Interviewer: The target is a type II toxin-antitoxin system RelE/ParE family toxin from Bacteroidota: MSYTLNVQPEAEEDAALIFDELEEMTPGLGQRFLDALDDLYGYIEQFPFGFQKRYKDYRHGYLRRFPYRVVYLVEGDAIYVYQVRHTRRIEDPEFGP

The starting nanobody, numbered sequentially like the target, is: AVQLQASGGGFVQPGGSLRLSCAASGFTSDYYRTGWFRQAPGKEREFVSAIGRRNGALYYADSVKGRFTISRDNSKNTVYLQMNSLRAEDTATYYCAASLVGLRRPEHNYYYWGQGTQVTVSS

The predicted pose of the binder on its target:
């Protein structure tokens, strides 16, 4: 089964804000974050059901070595990434804890 | 905010060459994947070429392989599309686009788009 991963505009903006913050802290850190994010997206595209459902049908995939997770949904052969957020972020009204 | 400006279009005879530029502001282009797309009247927008972040992979649509070359000049924060051996079917408005995502499908997931630049190839 081949899946197509679709990163939504909101998740891209999340990643951009995180990237800017990390680069301001330490040059090169944002780039390492993007590499980790790309690796996680690749894993999710290959194994969309590898992360458990956390709220309704949304699944949360966790980045290695960074305190962030992606929120995504699998519908048919399509994967939709809606959010990239901090692991310790308090509840999101739309996507849950 | 990421801003892109495509330029360098023009009128050229078949067999000629043009170089398009995609100048970036509000970010360092080295940290973004940049792609070129084109759209001719009455056709859907199609993928032309892409360059990955840093020393990332280069991608070309089959219709332009061997004729077009994508490159990056970080000192000018600009991505280029060198178009050689131009043909009438290359006539289109060319757009550049960028994304932070480094997915294996070079034609998908672009979120920041420049204004188009017109390329016209005619006898």

All structures and outcomes here are computed predictions, with no experiment behind them.

Do the binder swaps R53L and S99R make it better or worse?

Designer: Far worse, by prediction. In CDR2, R53 forms salt bridges with target D35 and D38, which leucine cannot make, while S99 in CDR3 only grazes target E12. No reliable pose emerges, and either swap could be responsible.

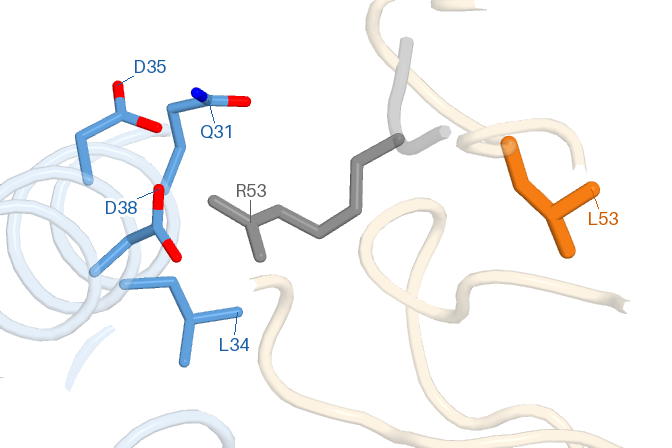
Binder swap R53L, old side chain gray and new orange, with target Q31, L34, D35 and D38 in blue. These views use one predicted model apiece and draw its polar contacts as dashes; the text follows the consensus of the predictions, so the two can differ.

Interviewer: True or false: Y31D with V101S favors binding.

Designer: False; predicted binding falls steeply. Y31 in CDR1 rests against target F19 and Q31, and V101 in CDR3 against target Y41. Small polar replacements probably sacrifice that packing, though the variant cannot be placed confidently.

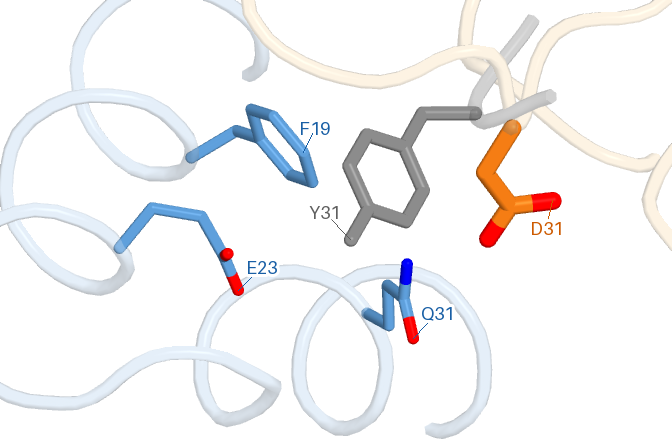
Y31D with target F19, E23 and Q31.

Interviewer: Is the binder worse after A57G and H108I?

Designer: No, it is predicted to bind better, and this becomes the working design. Binder position 57 in CDR2 has no stable contact either way. In CDR3, H108 brushes target T4, and isoleucine also brushes L5 and N6. Such light contacts don't explain the gain.

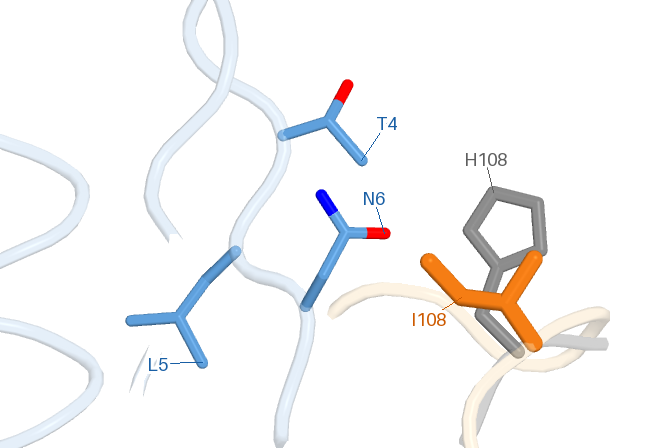
H108I with target T4, L5 and N6.

Interviewer: Is binding preserved, improved or reduced following R53H and R104H?

Designer: Reduced, in the model. H53 hydrogen-bonds to target D38 but gives up both salt bridges and the packing on target L34. In CDR3, R104 lies against target G42, which histidine only skims. Losing positive charge near acidic residues plausibly hurts, but neither swap is isolated.

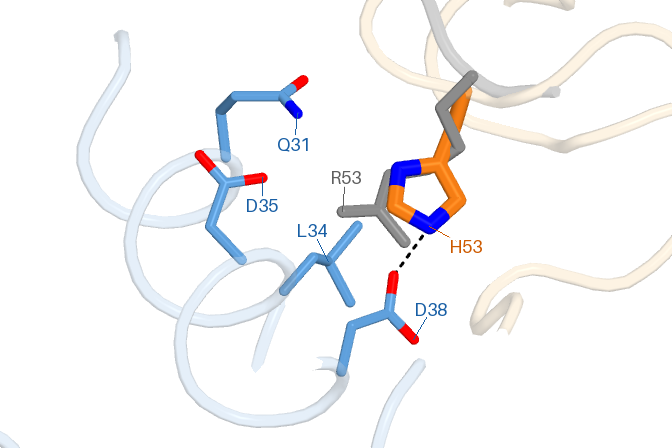
R53H with target Q31, L34, D35 and D38.

Interviewer: Would R54G make the binder better?

Designer: Probably not; its prediction is worse. This CDR2 arginine leans on target Q31 and forms a salt bridge with target D35. Glycine keeps neither contact, which likely explains the drop.

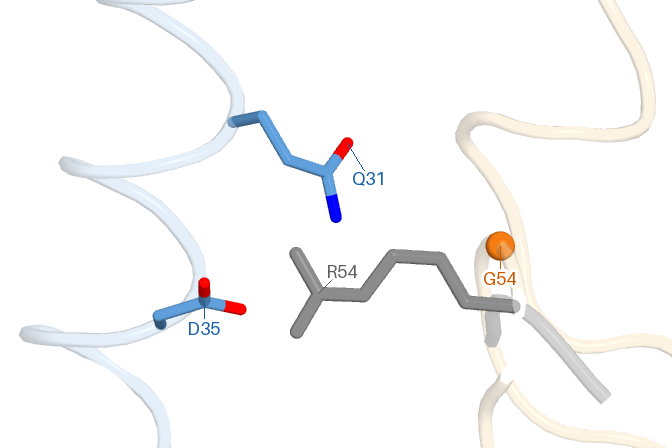
R54G with target Q31 and D35.

Interviewer: How does Y31R alter the interaction?

Designer: The computed interaction is diminished. Arginine still meets target F19 and adds a salt bridge to D20, but loses the packing on Q31. Among other shifts, binder Y111 lets go of target V7 and bonds to E13. A new charge pair apparently doesn't repay the losses.

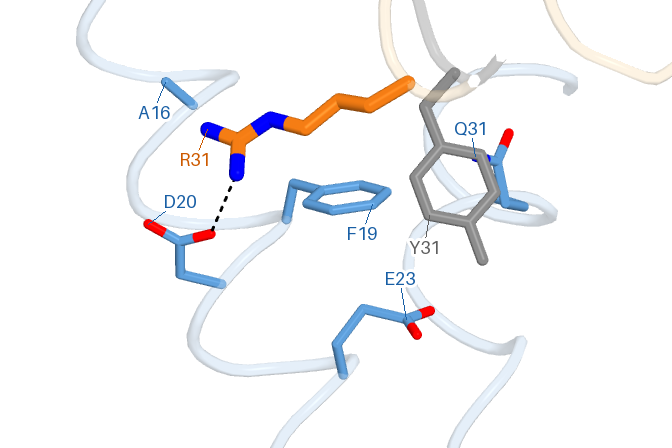
Y31R with target A16, F19, D20, E23 and Q31.

Interviewer: Does L103G give a better or a worse binder?

Designer: A far better one, as modelled, so the swap is kept. L103 in CDR3 packs against target L5 and Y41 in the starting design, but has no lasting contact in the working design. Glycine touches the target only lightly. Meanwhile, binder V101 trades target V7 for L34, L37 and D38, although binder G102 loses its backbone hydrogen bond to D38. A smaller, more flexible residue may let the loop settle against the target helix.

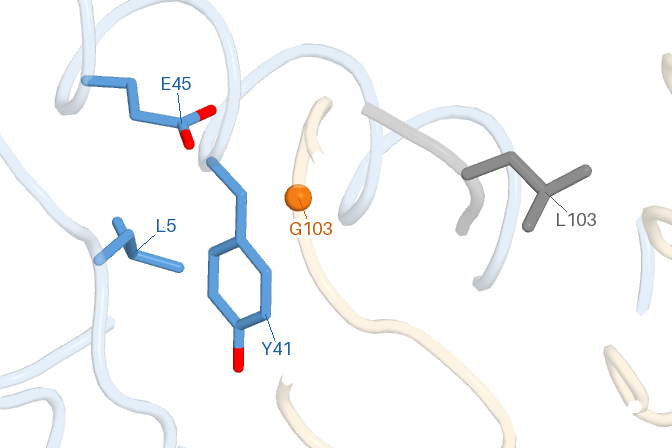
L103G with target L5, Y41 and E45, the old binder laid onto the new pose.

Interviewer: True or false: Y32H with L100R favors binding over the working design.

Designer: False; binding is expected to suffer greatly. Y32 in CDR1 hardly reaches target E12, but L100 in CDR3 nestles against target E12, A15, A16 and L34. A charged side chain probably fits that largely nonpolar patch poorly, although with two swaps and no trustworthy pose the cause stays open.

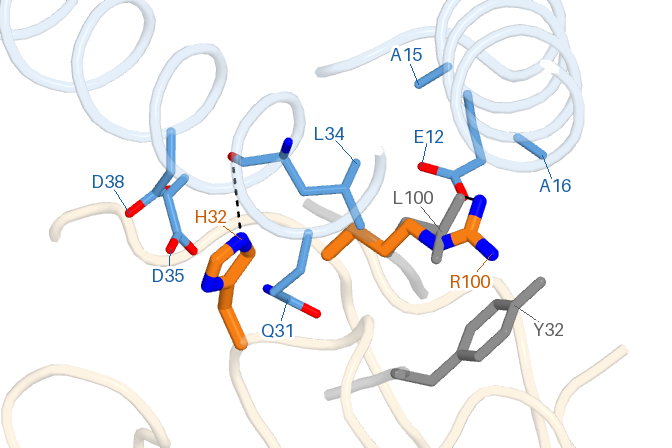
L100R and Y32H with target E12, A15, A16, Q31, L34, D35 and D38.

Interviewer: Is the binder worse after R105W and N109Y?

Designer: Yes, far worse in the prediction. Both sit in CDR3, where R105 makes only glancing contacts and N109 hydrogen-bonds to the backbone of target L5 and V7. The variant finds no convincing pose. Tyrosine is probably too bulky to reproduce those bonds, though tryptophan may also interfere.

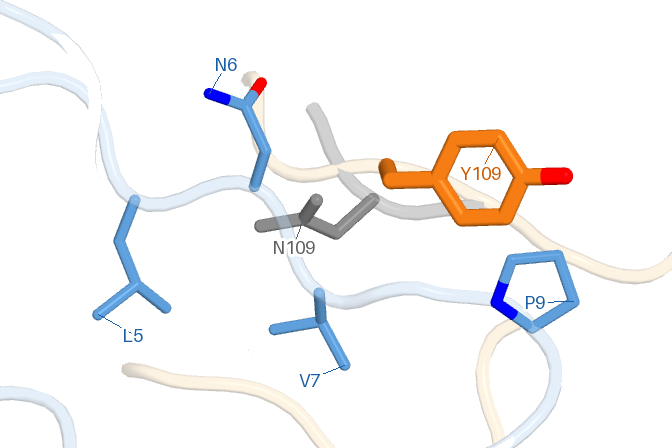
N109Y with target L5, N6, V7 and P9, the variant laid onto the earlier design's pose.

Interviewer: Do R104S and Y111H preserve, improve or reduce binding?

Designer: They improve predicted binding, and both join the working design. S104 gives up arginine's packing and its bond to target Q46, but keeps the backbone hydrogen bond to target E45 and adds another bond to it. H111 in CDR3 retains tyrosine's bond to the target V7 backbone and its packing on V7, P9 and E12, losing Q8. The extra E45 bond may help, but the credit belongs to the pair.

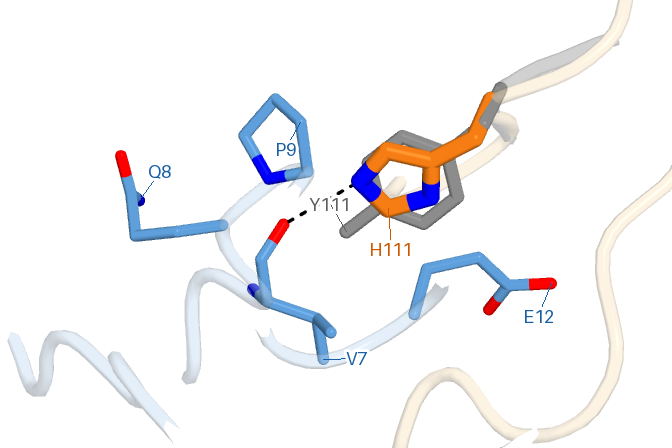
Y111H with target V7, Q8, P9 and E12.

Interviewer: Would R53Y make the binder better?

Designer: Probably not; it looks far worse in the model. The binder adopts another pose, with tyrosine against target F19. The lost salt bridges to target D35 and D38 may be what holds the original orientation.

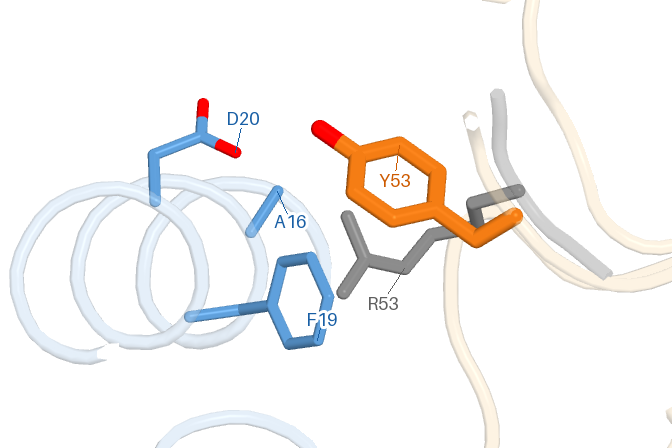
R53Y with target A16, F19 and D20, the old binder laid onto the new pose.

Interviewer: What does L100A do to the interaction?

Designer: It sharply diminishes the predicted interaction, leaving no dependable pose. Leucine covers target A15, A16 and L34 while its backbone bonds to target E12. Alanine offers the same backbone, so the missing hydrophobic bulk is the likely cause.

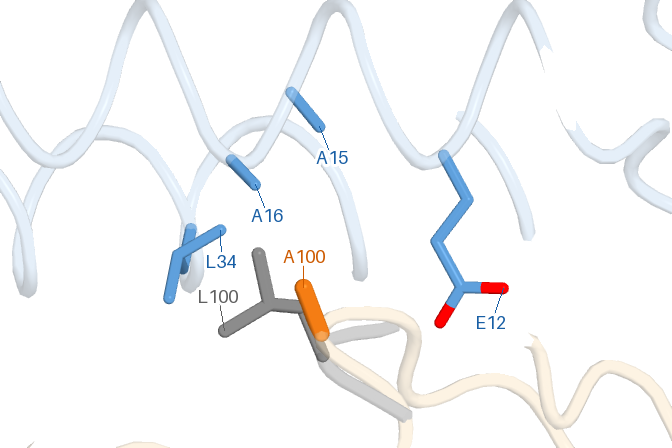
L100A with target E12, A15, A16 and L34.

Interviewer: Is the binder better or worse with R53Y and V101M together?

Designer: Far worse, as computed. M101 meets the same target residues as valine, L34, L37, D38 and Y41, but the pose changes. Y53 hydrogen-bonds to target D38 and leans on Y41, without the salt bridges. Since R53Y alone is already very costly, this step says little about methionine.

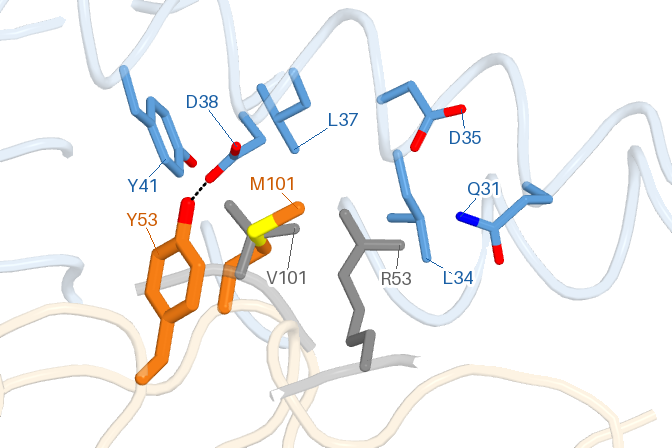
V101M and R53Y with target Q31, L34, D35, L37, D38 and Y41.

Interviewer: True or false: S104R with N109P favors binding.

Designer: False; the prediction strongly disfavors it, and no pose is credible. S104 bonds to target E45, and N109 to the backbone of target L5 and V7. Earlier working designs tolerate R104, so suspicion falls on proline, which cannot donate hydrogen bonds and constrains the loop.

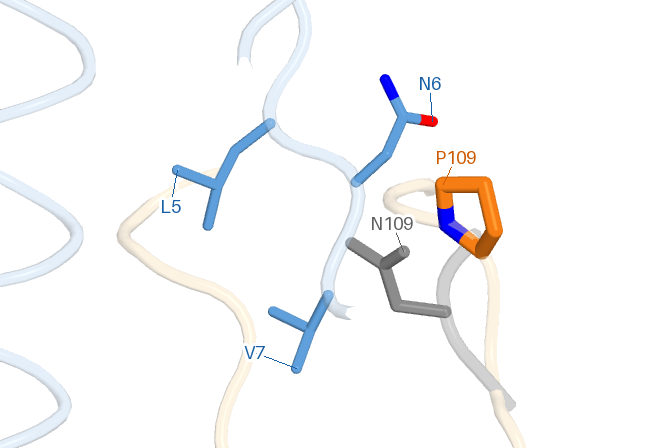
N109P with target L5, N6 and V7.

Interviewer: Is the binder worse after Y32A and S104D?

Designer: Yes, it is expected to bind much worse. The pose shifts, and A32 loses tyrosine's faint contacts with target E12 and A16. D104 loses the bonds to target E45 and merely grazes N6. Repulsion from E45 is plausible, but Y32A may contribute.

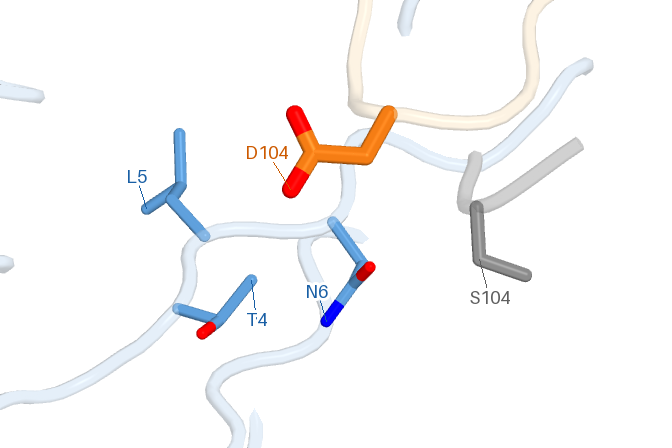
S104D with target T4, L5 and N6, the old binder laid onto the new pose.

Interviewer: Following R53N, is binding preserved, improved or reduced?

Designer: Greatly reduced, by prediction. The binder sits differently, and asparagine holds no steady contact. Like the other replacements here, it lacks arginine's combination of reach and charge, which target D35 and D38 seem to need.

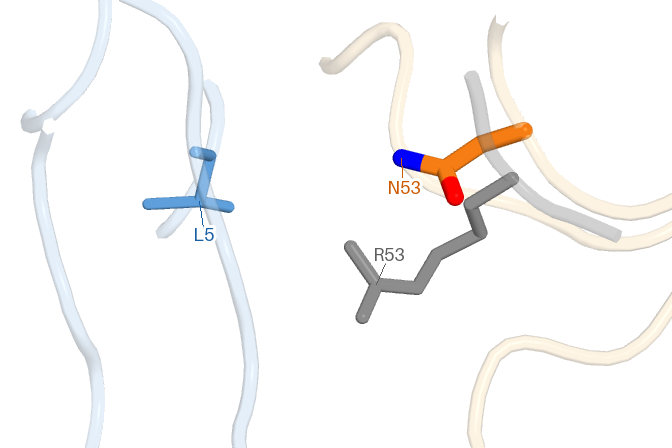
R53N with target L5, the old binder laid onto the new pose.

Interviewer: Would Y31G improve the binder?

Designer: Probably not; the modelled result is far worse. Glycine removes the ring that lies on target F19 and Q31, and the pose becomes uncertain. This single swap suggests that the packing is an anchor.

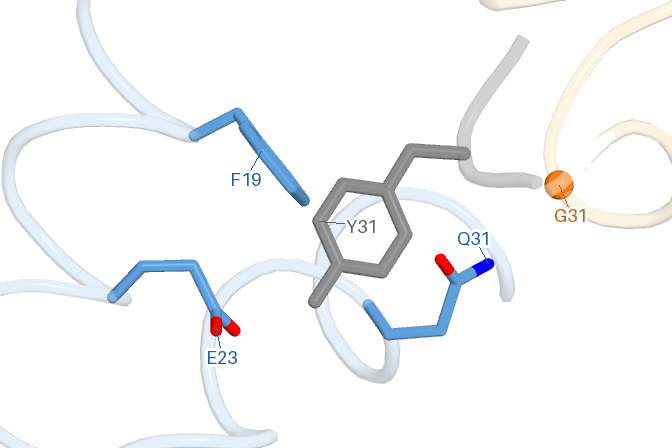
Y31G with target F19, E23 and Q31.

Interviewer: How do Y31F and S99R alter the interaction?

Designer: The computed interaction is severely diminished, with no reliable pose. Phenylalanine keeps a ring that could meet target F19, whereas arginine adds bulk where serine just reaches target E12. Both variants carrying S99R fare badly, hinting at crowding, but it never appears alone, and tyrosine's hydroxyl could matter too.

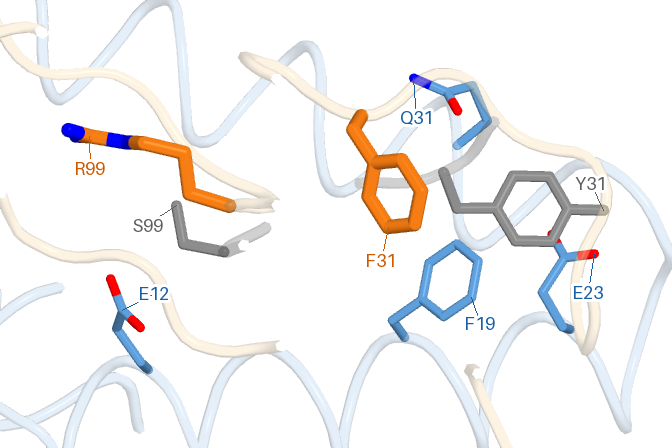
Y31F and S99R with target E12, F19, E23 and Q31.

Interviewer: Which design is best overall?

Designer: The one carrying A57G, L103G, R104S, H108I and Y111H, which has a confident modelled interface and is predicted to bind far better than the start: AVQLQASGGGFVQPGGSLRLSCAASGFTSDYYRTGWFRQAPGKEREFVSAIGRRNGGLYYADSVKGRFTISRDNSKNTVYLQMNSLRAEDTATYYCAASLVGGSRPEINYHYWGQGTQVTVSS

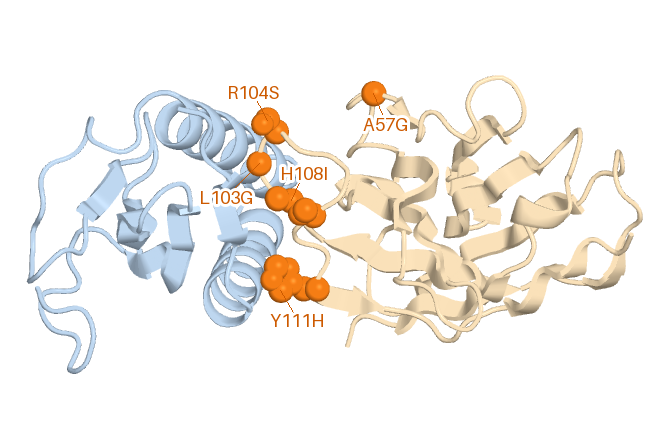
The whole final complex, target pale blue and binder pale orange, with side chains that differ from the start as orange spheres.

Interviewer: What does this target want from a binder?

Designer: Along the target's helices, the predictions favor arginine at binder 53 for target D35 and D38, another at 54 against target Q31, and tyrosine at 31 against target F19. They also favor hydrophobic bulk, with binder L100 on target A15, A16 and L34, and binder V101 on target L34, L37 and Y41.

Further along CDR3, they favor glycine at 103 and hydrogen-bonding side chains: N109 and H111 for the target backbone around V7, and S104 for target E45. S104 and H111 are supported only as a pair, as are G57 and I108.

They argue against replacing binder R53, stripping the side chain from R54 or Y31, or shrinking L100. Paired swaps suggest, less firmly, avoiding arginine at binder 99 or 100, an acid at 104, and tyrosine or proline at 109.